Redesigning a nanobody against a bacterial DUF4242 domain: a residue-by-residue walk-through

The target was a DUF4242 domain-containing protein from bacteria, and the binder was a nanobody, a single antibody domain that usually reaches its target through three loops, CDR1, CDR2 and CDR3.

Target sequence: MPRYLIERTFPDGLNLPMNDIGATALGGIIMRNAEKGVTWVQSFVSPDKSKSFCIYDSPSPEAIRSTAQKNSLPVDKITEVRVLDPYFYR

Starting nanobody sequence: QVQLVESGGGLVQPGGSLRLSCVDSRSLSSSIMHNWYRQAPGKERELVAALFPDGDTKYADSVKGRFTISRDNAKNTVYLQMRDLKPEDTAVYYCNLFNMSSLRDGPWGQGTQVTVSS

Folding the sequences together gives this model.
């Protein structure tokens, strides 16, 4: 499964609470992604919360854009990537 | 600018019905997930129902089949229809908005009391 880095911008800063609200919102995103074979792997958020860098496994960048539209999520850029993991090297 | 107003709470006997309303004076956008939470005395706030922008819903197991969340975009109003009410449903009920496009928790309402007692 190809892996992608998705950059997103949140002008007012994202504030995804670590509680049932956040879990419910993410659960909905995950379900809609799964309809197109898109799997969320991990996300990184800038310290000012204005940008996110999401790692997805997806059959195509088009699937990512389709699910982002359905989830109402912004997409700045999608870049296909490969994993470098220090564990693999020792 | 807090714009959420809940109404429709009250005292009802077990097995009864109530419909809660939550009005958002700003307007309901296509990116808003609407939530109902409740808090019983001495307990943490818990999710009761969520309505996603595309119309999908999620319910707490304890209310599934008895409660229905819905929305009327023309009136900027979200409803929680509660049927077959039980004493354990006694709580203050809050509406809440979550903006899916900004991943931000929105405002909370002030709450409306629901009391179910025989």
């Amino acid at each position: 499964m190809p892996r992608y880095l998705i950059e997103r911008t949140f002008p007012d800063g994202l504030n995804l609470p670590m509680n049932d609200i956040g879990a419910t919102a993410l659960g909905g995103i995950i379900m809609r992604n799964a309809e197109k074979g898109v799997t969320w792997v991990q996300s990184f958020v800038s310290p000012d919360k204005s940008k996110s860098f999401c790692i997805y496994d997806s059959p195509s960048p088009e699937a990512i854009r389709s699910t982002a539209q359905k989830n109402s999520l912004p997409v700045d850029k999608i870049t296909e990537v490969r994993v470098l993991d220090p564990y693999f090297y020792r | 600018q807090v714009q959420l107003v809940e109404s429709g709470g009250g005292l009802v006997q077990p097995g009864g019905s109530l419909r809660l309303s939550c009005v958002d004076s700003r307007s309901l956008s296509s990116s808003i997930m609407h939530n109902w939470y409740r808090q019983a005395p001495g307990k943490e706030r818990e999710l009761v129902a969520a309505l996603f922008p595309d119309g999908d819903t999620k319910y707490a197991d304890s209310v599934k089949g008895r409660f229905t969340i819905s929305r009327d975009n023309a009136k900027n109003t979200v409803y929680l229809q509660m049927r077959d009410l039980k004493p354990e449903d006694t709580a203050v009920y809050y509406c809440n908005l979550f903006n899916m496009s900004s991943l931000r928790d929105g405002p909370w309402g002030q709450g409306t009391q629901v009391t179910v007692s025989s």

Residues are numbered sequentially along each chain as shown, not by an antibody scheme. Everything below, the structures as well as the verdicts, came out of a model's calculations; none of it was measured in a laboratory.

The site on the target combined a helical surface with neighboring loops. The target's helical residues I21, T24, A25, G28, I29 and R32 formed its center, with D20, E35, K70 and N71 around them. On one side ran the target loop from F10 to P17, and on another lay S72, L73 and P74. Much of this surface was nonpolar, but R32 and K70 brought positive charge and D12, D20 and E35 negative charge.

In the starting model, the binder's M33 (CDR1) and F52 (CDR2) covered the helical surface around T24, while D54 and D56 (CDR2) formed salt bridges with the target's R32. In CDR3, F98 sat against L16, P17, I21 and A25, and M100 against A25 and I29. L103 packed on F10 and L73, and R104 lay along the loop from D12 to N15. The framework residues Y37, L47 and W108 added contacts to the helical surface. This design was the first template; each candidate below was compared with the best design up to that point.

1. The substitutions were N96H and S102A, both in CDR3. The pair was predicted to bind better than the template. In the template, the binder's N96 only grazed the target's I21, whereas H96 packed against it. A102 kept the slight contacts of S102 with F10, G13 and L14 but lost the one with N15. Nearby, the binder's D105 gained packing on I21 and a backbone-to-backbone hydrogen bond with N15, while Y37 lost its hydrogen bond to the backbone of I21. The larger, aromatic ring of histidine probably covered I21 better than asparagine did, but the two changes came together and their shares can't be separated. Both were carried into the new template.

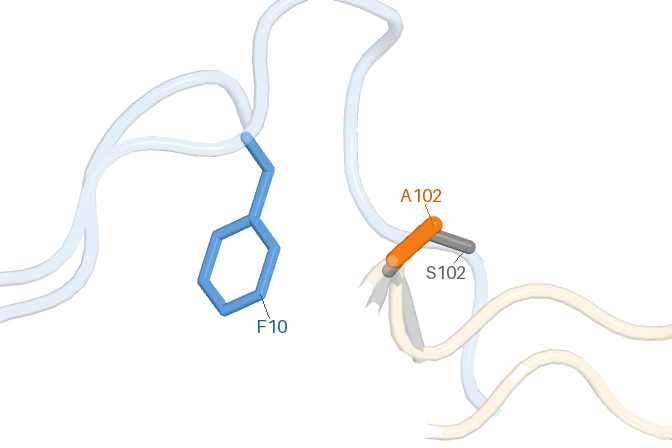
Close-up of S102A, with the old side chain in gray, the new one in orange and the target's F10 in blue. These views use one predicted model apiece and draw its polar contacts as dashes; the text counts only contacts that most of the models share.

2. The next candidate combined S30H in CDR1 with R104P in CDR3. It was strongly disfavored by the calculation. The template's S30 had used its own backbone to hydrogen-bond with the target's S72; H30 kept only a slight contact there. The template's R104 had reached the backbone of D12 and G13 through its side chain and packed on L14 and N15. P104 made no lasting contact with the target. Proline has a short side chain with no hydrogen-bonding group, which likely contributed, though the change at position 30 may have mattered too. The template stayed as it was.

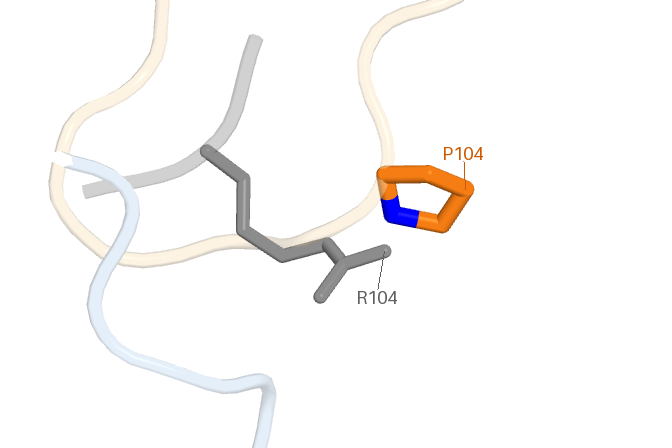
Close-up of R104P, with the old binder laid onto the new pose and no target residue close enough to be drawn.

3. Here A50P in CDR2 was paired with R104D in CDR3. The modelled interaction became much weaker. P50 actually packed on the target's T24, which A50 had only brushed. D104, however, kept no more than a light touch on N15, and the hydrogen bonds to the backbone of D12 and G13 were gone. Aspartate is shorter than arginine and carries the opposite charge, so it was probably a poor substitute beside the target's own D12. How much the proline at position 50 added to the damage is unknown. Neither substitution was kept.

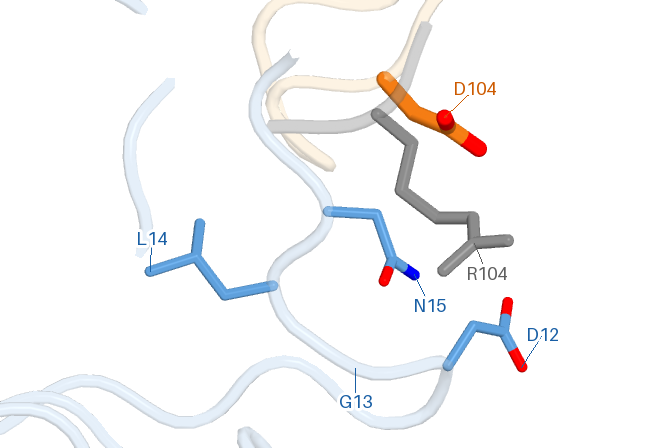
Close-up of R104D, with the target's D12, G13, L14 and N15 drawn.

4. A single substitution, D105Y, changed the far end of CDR3. It was predicted to bind worse, by a plain margin. The direct contacts give no explanation: Y105 kept the backbone-to-backbone hydrogen bond with the target's N15 and still packed on P17 and I21, just as D105 had. Other binder residues even gained contacts, S101 with S72 and R104 with D12. The swap exchanged a small, negatively charged side chain for a large aromatic one, but which of those differences counted can't be read from the model. D105 remained in the template.

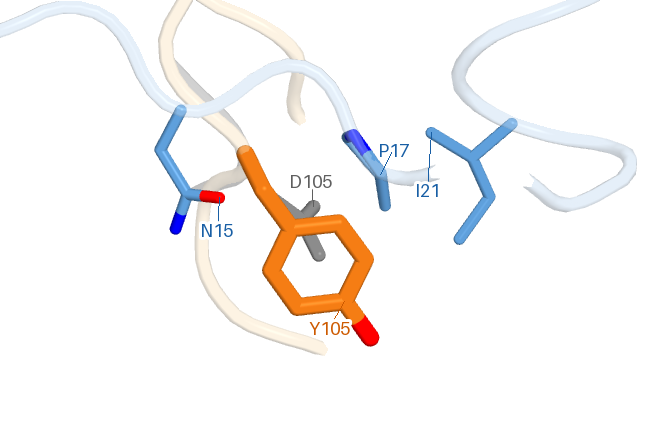
Close-up of D105Y, with the target's N15, P17 and I21 drawn.

5. Two CDR3 residues changed together in this candidate, S101W and R104H. The calculation disfavored it heavily. In the template, S101 was a small residue lightly touching the target's F10, S72 and P74, and R104 held the backbone of D12 and G13. The model could not place the altered binder reliably, so there are no trustworthy new contacts to describe. Histidine is shorter than arginine and may not have spanned the same stretch of loop, while tryptophan added a great deal of bulk at position 101. Either change could have been responsible, and the template was left alone.

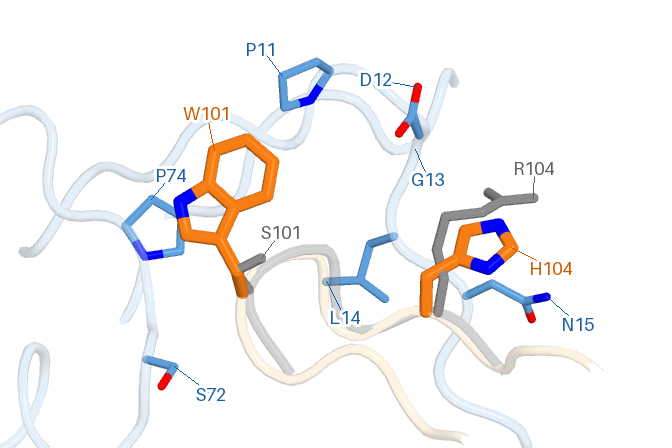
Close-up of R104H and S101W, with the target's P11, D12, G13, L14, N15, S72 and P74 drawn.

6. S31I in CDR1 was tried with R104K in CDR3. This pair was predicted to be deleterious, though less severely than the earlier candidates altered at position 104. I31 packed on the target's S72, where S31 had made only slight contact. K104 preserved the side-chain hydrogen bonds to the backbone of D12 and G13 but lost the packing on L14 and N15, and D105 lost its backbone hydrogen bond with N15. Lysine keeps arginine's positive charge but not its broad, flat end, which may be why it covered the loop less well. With S31I also present, that remains a suggestion. The template did not change.

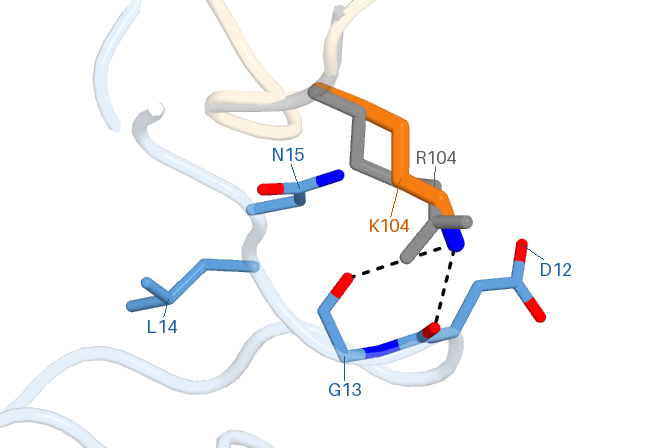
Close-up of R104K, with the target's D12, G13, L14 and N15 drawn.

7. M33W replaced a CDR1 residue near the middle of the interface. Binding was predicted to be far worse. The template's M33 had packed on the target's T24 and A25, a slim, flexible side chain against a fairly flat patch. With tryptophan there, the model offered no dependable placement, so the new contacts are unknown. Since this was the only change, the loss belongs to it, and the most likely reason is size: the bulky double ring may not have fitted where methionine did. M33 was retained.

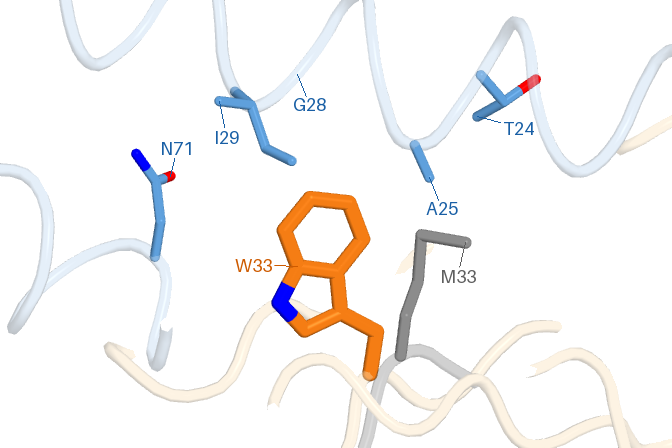
Close-up of M33W, with the target's T24, A25, G28, I29 and N71 drawn.

8. This candidate carried S101R and A102S, neighbors in CDR3. The model rated it far below the template. At the two positions themselves little seemed to happen: R101 still lightly touched the target's F10, S72 and P74, and S102 gained only a slight contact with N15. The losses appeared next door, where R104 no longer packed on L14 and D105 gave up both its backbone hydrogen bond with N15 and its packing on I21. The long, charged arginine may have disturbed the loop, but the serine came with it and neither can be singled out. Both were dropped.

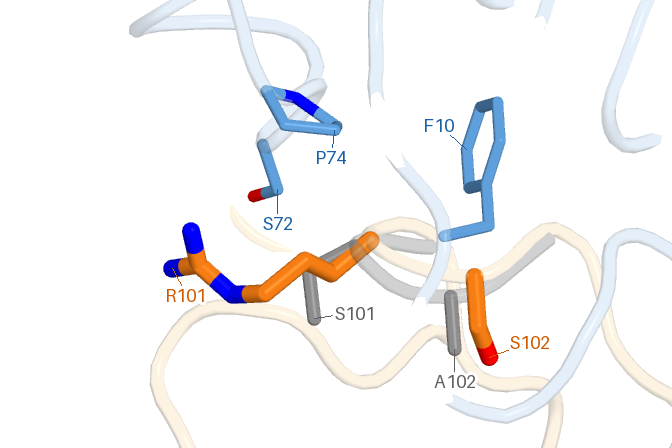
Close-up of S101R and A102S, with the target's F10, S72 and P74 drawn.

9. In CDR2, F52L exchanged an aromatic residue for a smaller, greasy one. It was strongly disfavored by the calculation. F52 had packed on the target's G28 and R32. The model did not settle on a believable position for the leucine variant, so its contacts can't be compared directly. As leucine is also nonpolar, greasiness alone was evidently not enough; the flat ring of phenylalanine was probably what suited the surface beside G28 and R32. F52 stayed.

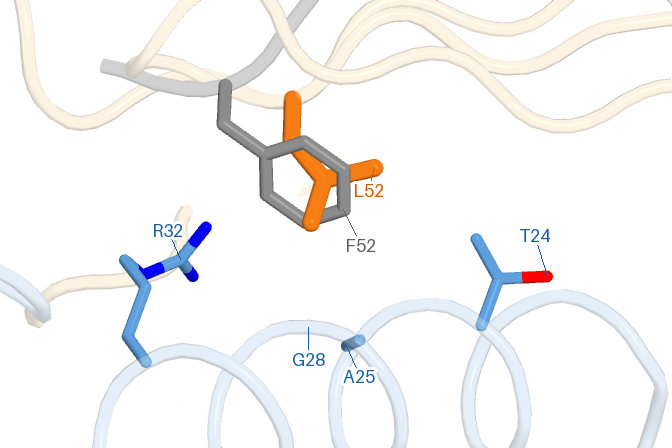
Close-up of F52L, with the target's T24, A25, G28 and R32 drawn.

10. F98L and L103F, both in CDR3, shifted the aromatic ring from one position to the other. The modelled interaction was greatly weakened. In the template, F98 filled the area between the target's L16, I21 and A25, while L103 packed on F10, L14 and L73 and hydrogen-bonded with N15, backbone to backbone. No reliable arrangement emerged for the exchanged pair. The overall nonpolar character was unchanged, so the placement of the larger and smaller side chains probably mattered, but the result doesn't show which position was the more sensitive. The template was kept.

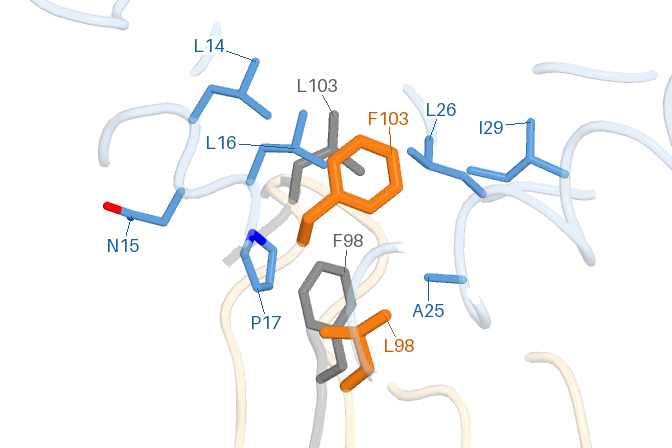
Close-up of L103F and F98L, with the target's L14, N15, L16, P17, A25, L26 and I29 drawn.

11. F98N tested position 98 by itself. This substitution was predicted to be highly deleterious. The template's phenylalanine was surrounded by the nonpolar target residues L16, I21 and A25; the model found no convincing placement once asparagine stood in its stead. A small polar side chain offers little to such a greasy surface, and that is the likeliest reason for the loss. Because nothing else was altered, the penalty can be assigned to this position. F98 was kept.

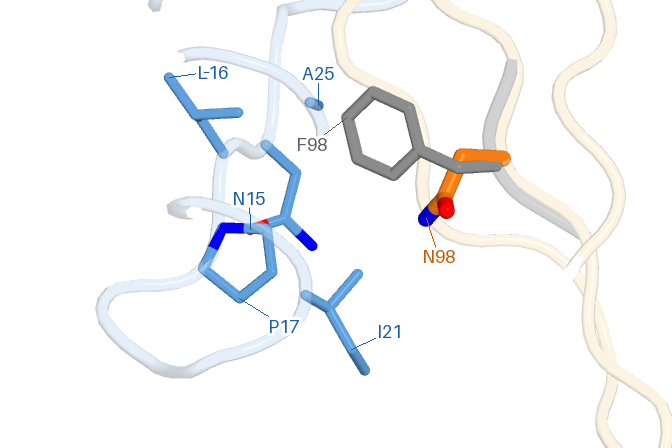
Close-up of F98N, with the variant laid onto the earlier design's pose and the target's N15, L16, P17, I21 and A25 drawn.

12. F52W returned to CDR2 with a larger aromatic residue. The calculation judged it neutral. W52 packed on the target's G28 and R32, as F52 had, and added T24. Set against that, M33 lost its packing on T24 and D54 its packing on R32, although D56 no longer sat close to the like-charged E35. These small gains and losses may have roughly cancelled. Position 52 thus seemed to accept a bigger flat ring without profiting from it, and the template kept phenylalanine.

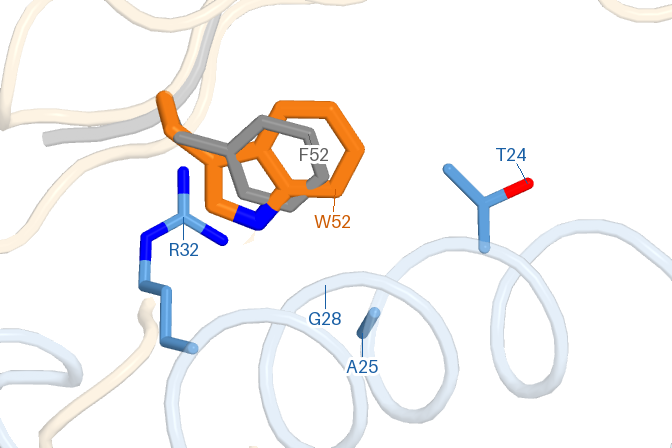
Close-up of F52W, with the target's T24, A25, G28 and R32 drawn.

13. F52R in CDR2 was combined with R104K in CDR3. Much weaker binding was predicted. The template's F52 had lain against G28 and R32 of the target, and its R104 along the loop from D12 to N15. The model gave no pose firm enough to show what replaced those contacts. Arginine at position 52 would have brought a positive charge towards the target's positive R32, a likely source of repulsion. R104K had already appeared in a weaker candidate, so it may have contributed as well. Both substitutions were set aside.

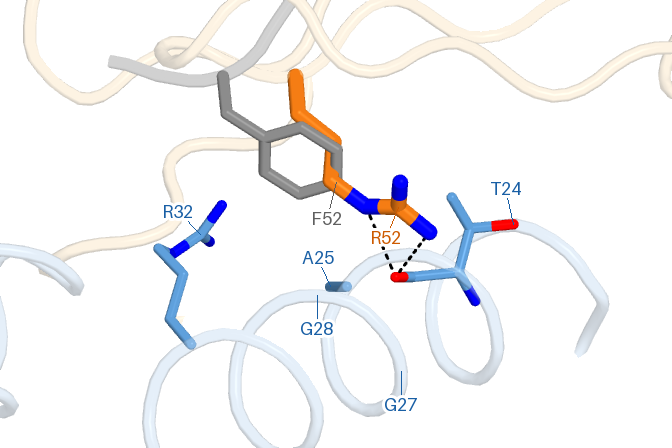
Close-up of F52R, with the target's T24, A25, G27, G28 and R32 drawn.

14. R104T examined position 104 with no other change. The candidate was predicted to bind far worse. T104 only skimmed the target's G13 and N15; the side-chain hydrogen bonds to the backbone of D12 and G13 disappeared, together with the packing on L14 and N15. D105 also lost its backbone hydrogen bond with N15, although L103 gained one with L16. Threonine can form hydrogen bonds, but it is probably too short to reach what arginine reached. This time the loss could be attributed to position 104 alone, and R104 was retained.

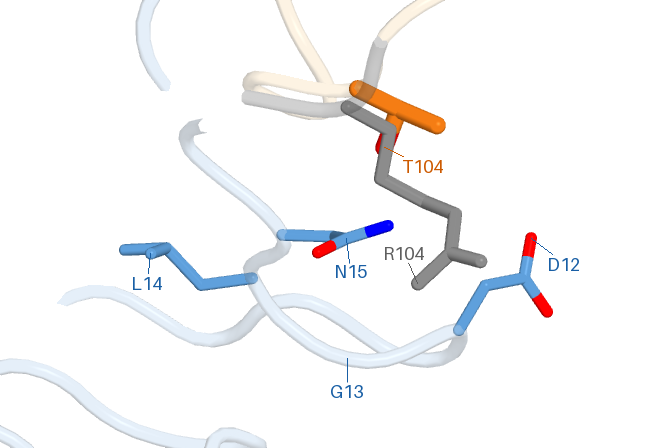
Close-up of R104T, with the target's D12, G13, L14 and N15 drawn.

15. F52Y in CDR2 and F98L in CDR3 were introduced together. The calculation disfavored the pair, by a plain rather than a large margin. Y52 kept an aromatic ring and gained a side-chain hydrogen bond to the backbone of the target's T24, while packing on T24 and G28 but no longer on R32. L98 held on to A25 but lost L16 and I21. The smaller leucine probably left part of that nonpolar area uncovered, though the tyrosine's share in the result is unresolved. Phenylalanine stayed at both positions.

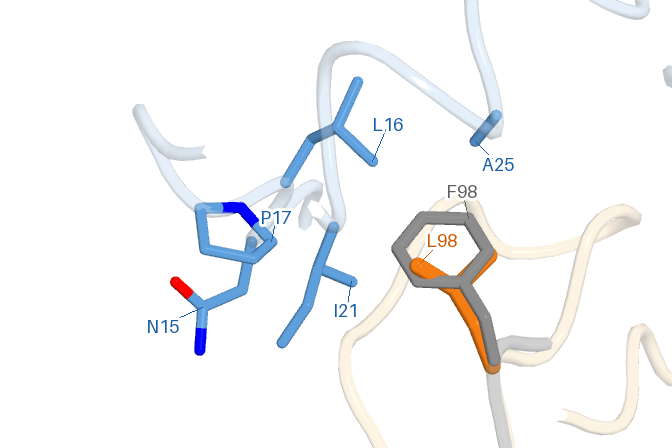
Close-up of F98L, with the target's N15, L16, P17, I21 and A25 drawn.

16. M100Q placed a polar side chain in the middle of CDR3. It was predicted to bind worse than the template. Q100 still packed on the target's I29, as M100 had, and even gained a side-chain hydrogen bond to the backbone of N71. Yet F98 lost its packing on I21. Glutamine is similar in length to methionine but polar, so the cost of putting it against the nonpolar I29 may have outweighed the new hydrogen bond. M100 was kept.

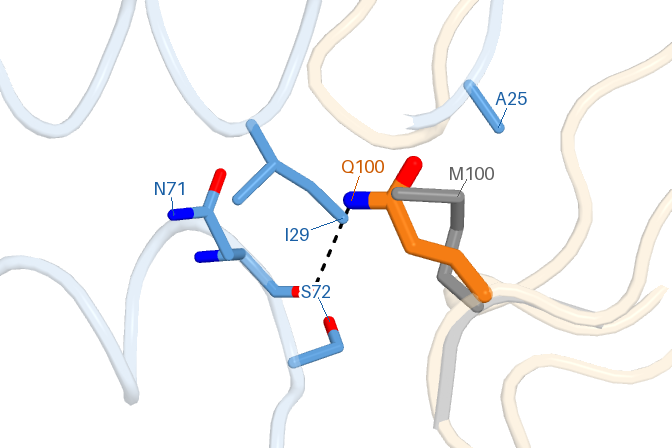
Close-up of M100Q, with the target's A25, I29, N71 and S72 drawn.

17. F52E in CDR2 was joined by A102W in CDR3. The modelled interaction fell away sharply. Glutamate might have been expected to attract the target's R32, but it gave up the ring that had packed on G28 and R32. At position 102, a small alanine lightly touching F10, G13 and L14 became a very large tryptophan. The model was unsure where the altered binder belonged, so neither effect could be checked. Loss of the ring and added bulk are both plausible causes, and the template remained unchanged.

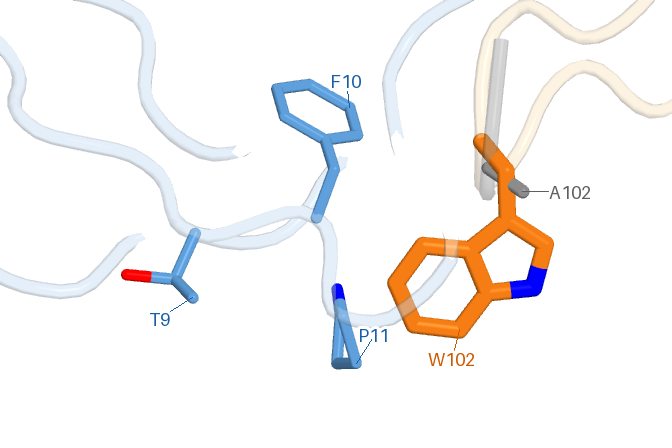
Close-up of A102W, with the target's T9, F10 and P11 drawn.

18. D105E lengthened an acidic side chain in CDR3 while keeping its negative charge. The substitution was predicted to be beneficial, by a plain margin. The contacts don't show why: E105 touched the target's N15, P17 and I21 only lightly, whereas D105 had packed on P17 and I21 and shared a backbone hydrogen bond with N15. Elsewhere, the binder's D54 moved its packing from R32 to K70. That might have helped, since aspartate and lysine carry opposite charges, but the link is uncertain. E105 entered the template.

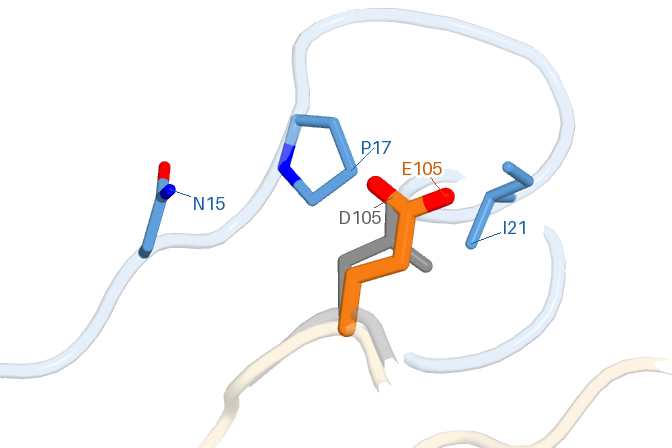
Close-up of D105E, with the target's N15, P17 and I21 drawn.

19. S101H put a medium-sized ring at a CDR3 position that had been only lightly engaged. The calculation found essentially no difference from the template. H101 packed on the target's P74 and formed a side-chain hydrogen bond to the backbone of S72, where S101 had made only slight contacts, and F52 regained packing on R32. Extra contacts, then, did not translate into a better prediction; the cost of fitting the larger side chain may have offset them. The template kept S101.

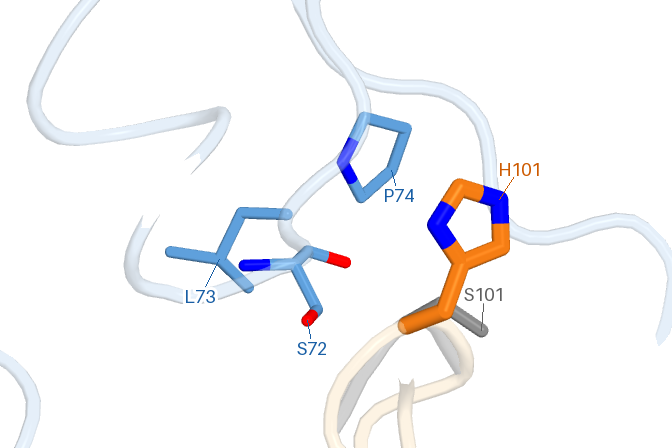
Close-up of S101H, with the target's S72, L73 and P74 drawn.

The best design was therefore the starting nanobody with N96H, S102A and D105E. It was predicted to bind far better than the start, though the model was only moderately confident of its interface.

Final nanobody sequence: QVQLVESGGGLVQPGGSLRLSCVDSRSLSSSIMHNWYRQAPGKERELVAALFPDGDTKYADSVKGRFTISRDNAKNTVYLQMRDLKPEDTAVYYCHLFNMSALREGPWGQGTQVTVSS

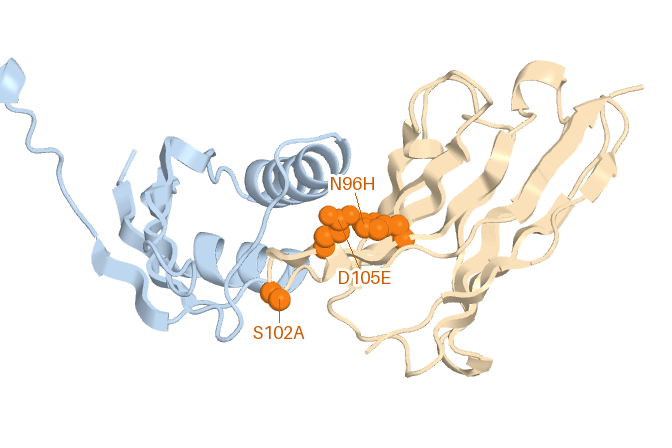
The whole final complex, with the target in pale blue, the binder in pale orange and the side chains that differ from the start as orange spheres.

What this target wants from a binder, as far as the predictions go, is a nonpolar center with well-placed polar and charged groups around it. At position 98, they favor phenylalanine against the target's L16, I21 and A25: asparagine alone was heavily penalized, and leucine appeared only in weaker pairs. At position 52, they favor a flat aromatic ring near G28 and R32. Tryptophan matched phenylalanine and leucine did not; arginine and glutamate also fared badly, though each with a partner, and tyrosine was never tested alone.

Methionine is the better-supported choice at positions 33 and 100, where tryptophan and glutamine, respectively, lost ground. L103 appears to serve the patch around F10, L14 and L73, but its only test was shared with F98L. At position 104, the predictions favor arginine, long enough to reach the backbone of D12 and G13 and broad enough to cover L14 and N15. Threonine scored far worse there on its own, and proline, aspartate, histidine and lysine all appeared in weaker pairs.

At position 105, an acidic side chain is preferred, glutamate over aspartate and both over tyrosine, for reasons the contacts leave open. D54 and D56 pair with the target's R32 in the model, which makes them sensible to keep, although neither was varied. Histidine at 96 and alanine at 102 came in together, so they are best kept as a pair. Position 101 tolerated histidine without benefit, while tryptophan and arginine there belonged to much weaker pairs. The main things to avoid are polar replacements in the greasy center, short side chains at position 104, and the assumption that an added contact must improve the predicted binding.